Side-chain swaps in a minibinder against a Sel1 repeat protein

A lone tyrosine stood out at this binding site, the only aromatic residue on a largely helical surface of leucines, methionines, glutamates and their neighbors. It belonged to our target, a Sel1 repeat family protein from Hyphomonadaceae.

The target sequence was: MPFADYSVDLATMLHSESAPEELYQAGLVYATGLNVEIDLIAAHKWFNLAALRGSEEAKAQRAEMAEMMSTDEVKQALQAAREWLKLMN

The starting design, an 86-residue minibinder, was: HPSAEELQEILDPLQRELKDLRERVVKVYFKILRKEKRRAAGEGGPNAAEEIAELKEERRELLGELGPVQARINIVQAAQAALAAQ

The structures and binding changes that follow were predicted by a computational model, not observed in an experiment.

The binder's first helix supplied most of the interface, running from K19, near the target's tyrosine Y24, to R34, beside the target's M68. Its second helix met the target around T32 and the loop residue L34. Each round made one swap in the working design, meaning the best variant so far, and was judged against it.

We began with V26A, in the middle of the first helix, where valine rested against the target's A31. The V26A form was predicted to grip the target far less tightly. Alanine only grazed the target's L28, A31 and T32, and a new contact between binder R22 and target T32 did not compensate. Removing valine's methyl groups probably left a gap in the nonpolar center of the interface.

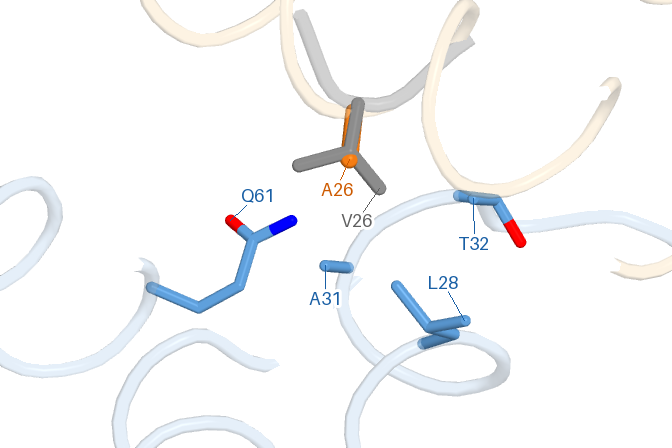
V26A is shown with the old side chain in gray, the new one in orange, and target residues L28, A31, T32 and Q61 in blue. Dashes in these pictures mark polar contacts in a single prediction; the text counts only contacts that most of the models share.

Round two moved next door with V25I, at a valine that lay against the target's T32. Predicted affinity showed no real departure from the working design. Isoleucine touched the same threonine and found no further partner, so its extra carbon apparently added little. Valine stayed.

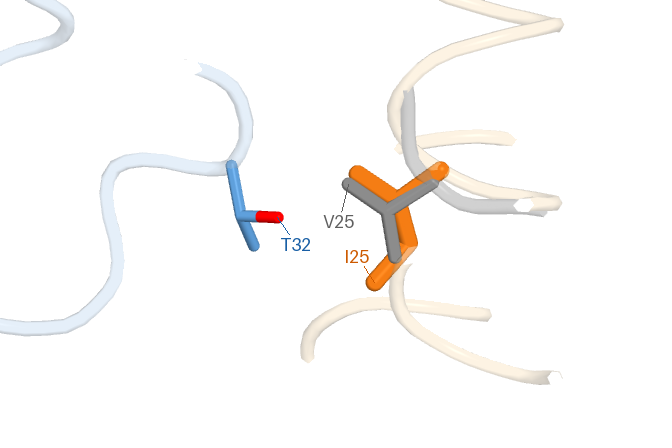
V25I is shown beside target residue T32.

Round three tried A71I on the second helix, where alanine had no lasting contact with the target. The swap left modelled binding essentially unchanged. Isoleucine did not settle against the target either, which suggested that the position lay outside the useful interface, and the swap was not kept.

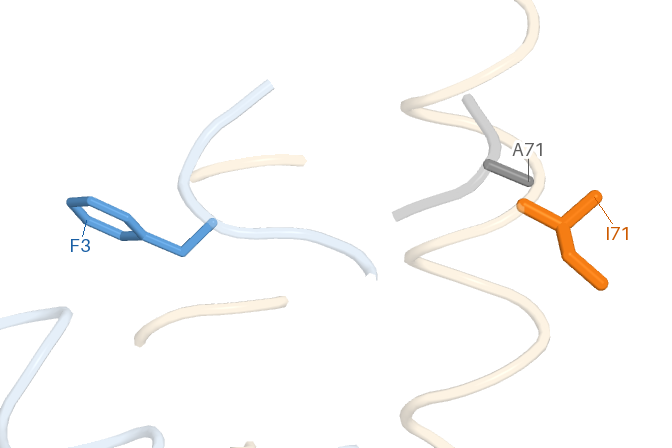
A71I is shown with target residue F3.

In round four the swap was R22Q, at a first-helix arginine that hydrogen-bonded to the target's Q25 and leaned on its L28. This form was predicted to hold the target more tightly, and it became the working design. Glutamine made the same contacts, so these alone did not explain the gain. Perhaps a shorter, neutral side chain did the job while giving up less freedom of motion.

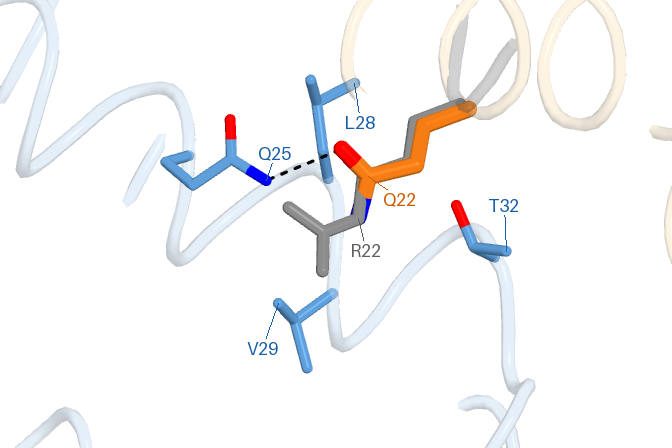
R22Q is shown among target residues Q25, L28, V29 and T32.

With Q22 in place, round five tested R34F, farther along the first helix. The arginine lay against the target's E64 and M68 and formed a salt bridge with that glutamate. Computed affinity declined from that of the working design. Phenylalanine retained only the methionine contact. An uncharged ring could not pair with a carboxylate, which likely accounted for the loss, and arginine stayed.

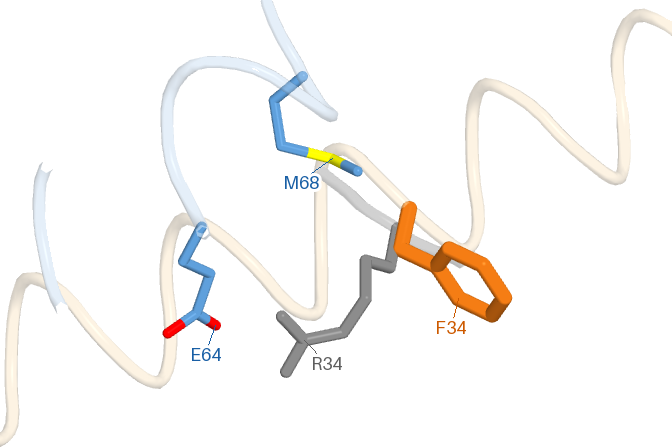
R34F is shown with target residues E64 and M68.

Round six brought E23R, at a first-helix glutamate that hydrogen-bonded to the target's Y24 and nestled against both that ring and L28. The swap greatly weakened predicted binding and was dropped. The variant could not be placed reliably on the target, so there were no new contacts to interpret. Glutamate could accept a hydrogen bond from the tyrosine hydroxyl, and arginine, a longer side chain and a donor, plausibly could not reproduce that fit.

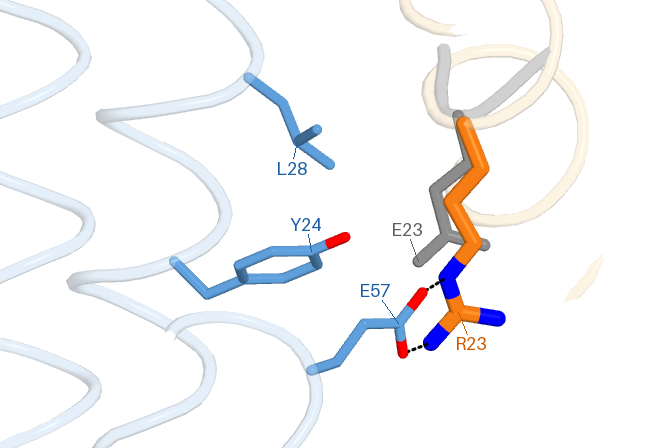
The E23R position is shown with target residues Y24, L28 and E57.

Round seven made F30D on the first helix, where the ring lay across the target's E64 and M65. The F30D form was expected to grip far more loosely, and phenylalanine stayed. Again no trustworthy bound arrangement emerged. The likely trouble was that aspartate removed nonpolar cover from the methionine while bringing a negative charge close to the glutamate.

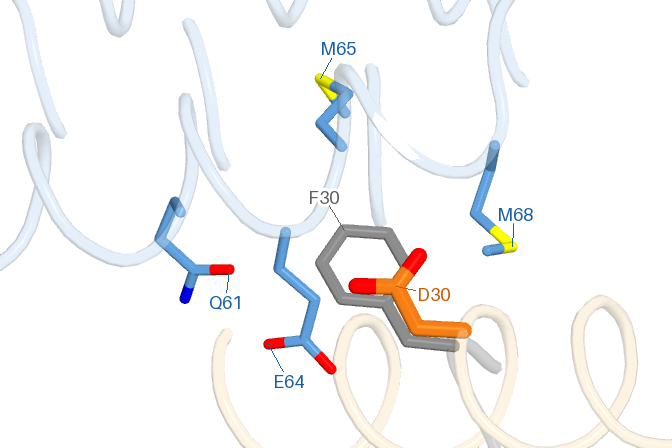
F30D, laid onto the earlier design's pose, is shown with target residues Q61, E64, M65 and M68.

Round eight turned to the second helix with L63Y, at a leucine that touched L34 in the target's loop. Predicted affinity fell far below that of the working design. Tyrosine hydrogen-bonded to the backbone of the target's T32 and G33, and binder Q22 gained a contact with T32. However, neither position 63 nor binder L66 still packed against the target's L34. The new hydrogen bonds seemed a poor trade for that cluster of leucines, and L63 remained.

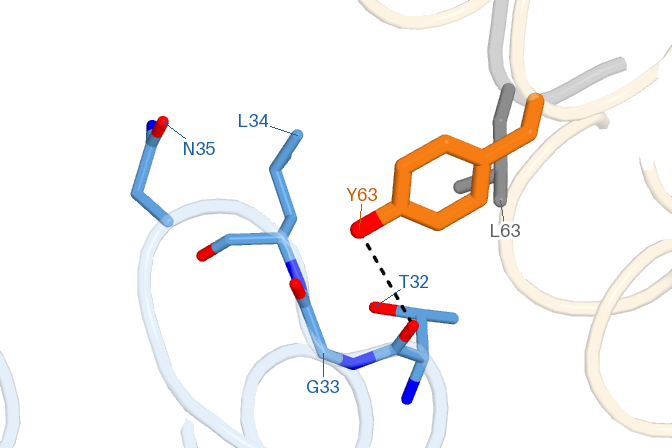
L63Y is shown beside target residues T32, G33, L34 and N35.

Round nine tried F30Y, adding a hydroxyl to the ring that covered the target's E64 and M65. The swap left predicted binding about where it had been. Tyrosine preserved both contacts and added a hydrogen bond to the target's Q61. That bond may only have repaid the cost of taking the polar groups out of water. The working design kept phenylalanine.

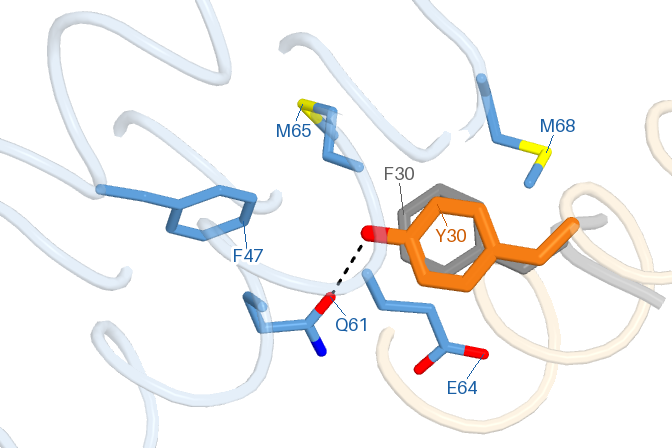
F30Y is shown among target residues F47, Q61, E64, M65 and M68.

In round ten, F30L replaced the same ring over the target's E64 and M65 with a branched aliphatic side chain. The F30L form gripped the target more tightly in the model and was carried forward with Q22. Leucine touched the same residues, so the contacts offered no clear explanation. A smaller side chain that was still nonpolar may simply have fitted the target's helix more comfortably than either ring.

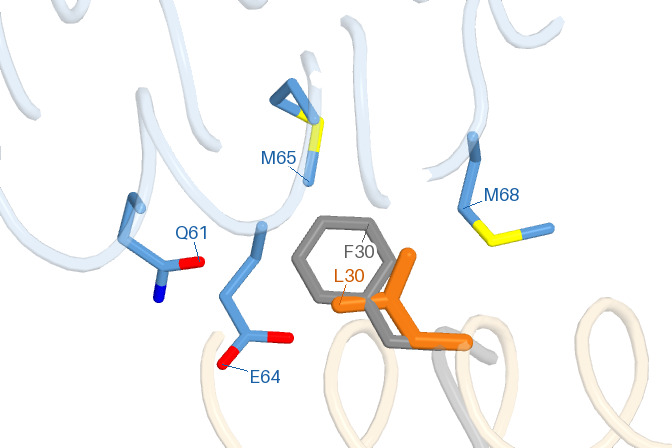
F30L is shown with target residues Q61, E64, M65 and M68.

Round eleven followed with L30H, exchanging the leucine that now sat on the target's E64 and M65. Computed affinity dropped steeply, so leucine stayed. Histidine hydrogen-bonded to the target's E64 and E67 and touched M68, but left M65. Elsewhere, binder R34 lost its salt bridges to the target's E64 and E67, and binder R59 lost its hydrogen bond to the backbone of target T32. Binder Q22 and Y29 gained contacts with the target's T32 and M68, respectively. The polar ring appeared to win its partners at the expense of a better overall arrangement.

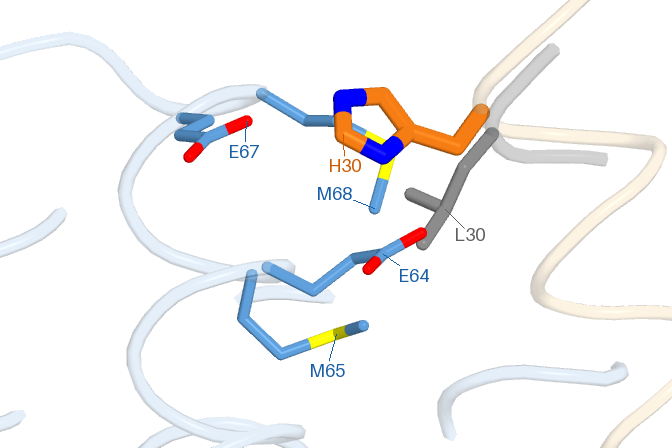
L30H is shown with target residues E64, M65, E67 and M68.

Round twelve tested K37R, at a first-helix lysine that only brushed the target's E67 and M68. The swap made no appreciable difference to predicted binding and was not kept. Yet arginine formed a salt bridge with E67, hydrogen-bonded to its backbone and settled against M68. Those contacts did not explain the flat result, although competition from water at the interface's edge could have limited their value.

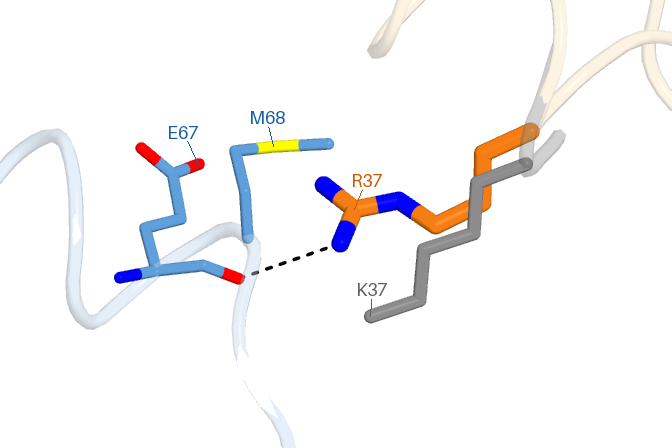
K37R is shown beside target residues E67 and M68.

Round thirteen made L33I, where a first-helix leucine leaned on the target's M68. The L33I form was predicted to grip less tightly, and leucine remained. Isoleucine still reached M68, while binder Q22, Y29 and K37 gained contacts with the target's T32, M68 and E67 backbone, respectively. But binder L30 left target M65, binder R34 lost its salt bridge to target E64, and binder L63 left target L34. Branching closer to the backbone may have nudged the whole binder out of its preferred seat.

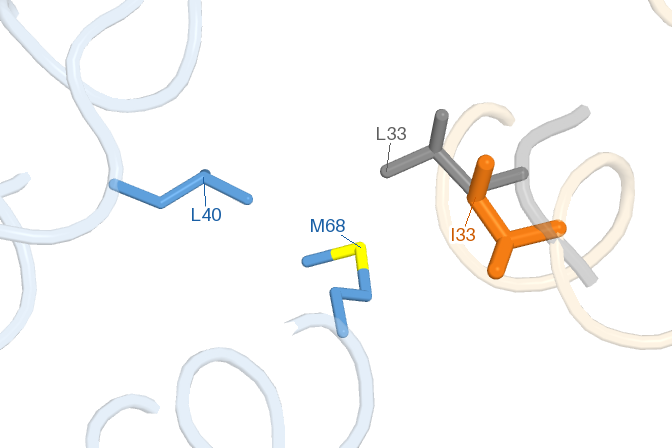
L33I is shown with target residues L40 and M68.

Round fourteen tried V26I, at the central valine that rested on the target's A31. Expected affinity stayed about level with the working design, which kept valine. Isoleucine reached the target's L28 as well as A31, while binder E23 lost its own contact with L28. One contact seemed to have been traded for another. Taken with the alanine result, this suggested that valine already supplied enough bulk.

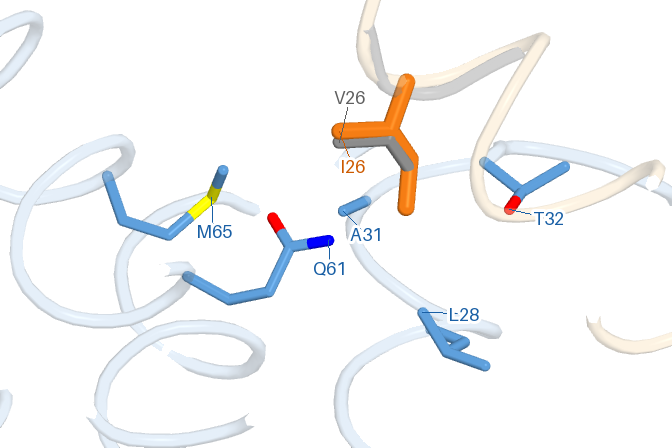
V26I is shown among target residues L28, A31, T32, Q61 and M65.

In round fifteen the swap was L18R, at a first-helix leucine that scarcely reached the target's Q25. It strengthened predicted binding and joined the working design. Arginine lay properly against Q25, though without a salt bridge or hydrogen bond. Its longer reach and polar tip probably suited this edge of the site, and its positive charge may also have helped near an acidic target.

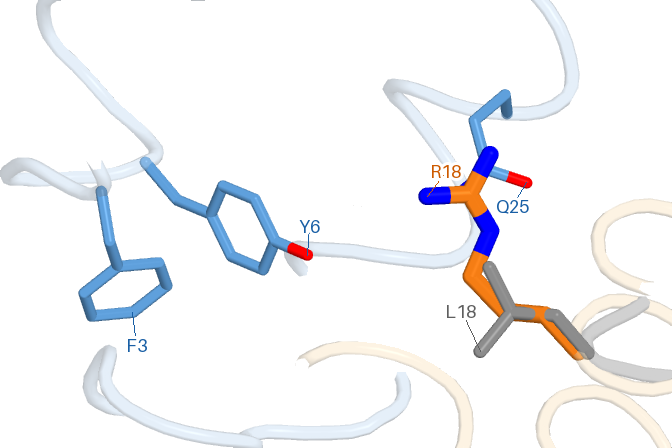
L18R is shown with target residues F3, Y6 and Q25.

Round sixteen tested N74I, at a second-helix asparagine with no persistent target contact. The N74I form was modelled to grip about as tightly as the working design, and asparagine stayed. Isoleucine found no steady partner either, so the added nonpolar surface presumably had nothing to bury itself against.

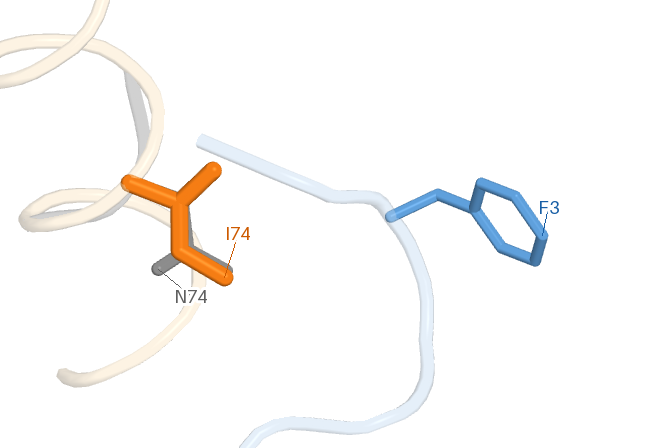
N74I is shown with target residue F3.

The best design of the series therefore carried L18R, R22Q and F30L. It ranked far above the start in predicted binding, and its interface was modelled with confidence.

Its sequence was: HPSAEELQEILDPLQRERKDLQERVVKVYLKILRKEKRRAAGEGGPNAAEEIAELKEERRELLGELGPVQARINIVQAAQAALAAQ

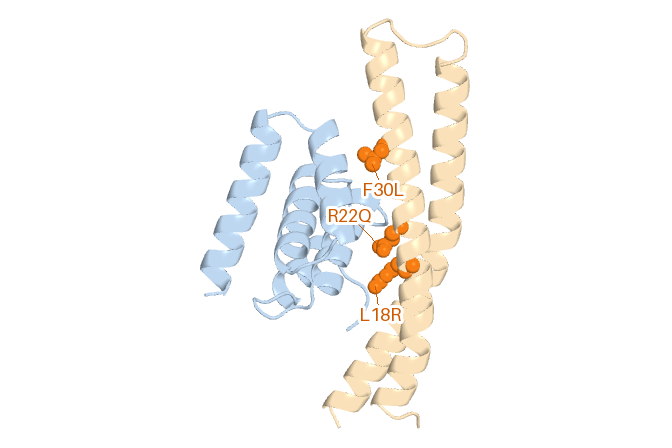
The whole final complex is shown with the target in pale blue, the binder in pale orange, and the side chains changed by L18R, R22Q and F30L as orange spheres.

So what did this target want from a binder? The predictions favored a closely fitted nonpolar core: valine or isoleucine at binder position 26 against target A31, leucine at 30 over target E64 and M65, leucine at 33 on target M68, and leucine at 63, alongside binder L66, on target L34. Around that core they favored glutamate at binder position 23 for the target's Y24, glutamine at 22 and arginine at 18 for its Q25, and arginine at 34 for its E64 and E67. Binder K19 paired with the target's E21 and E57, binder Y29 touched its I38, and binder R59 bonded to its T32 backbone, though no swap tested those roles.

The predictions argued against shrinking position 26, reversing the charge at 23, trading the charge at 34 for a ring, or placing aspartate or histidine at 30, isoleucine at 33 or tyrosine at 63. Larger side chains at 25 and 37, and isoleucine away from the interface at 71 and 74, earned nothing appreciable. Extra hydrogen bonds did not by themselves improve predicted binding, and the model favored keeping the core's packing and its neighboring salt bridges intact.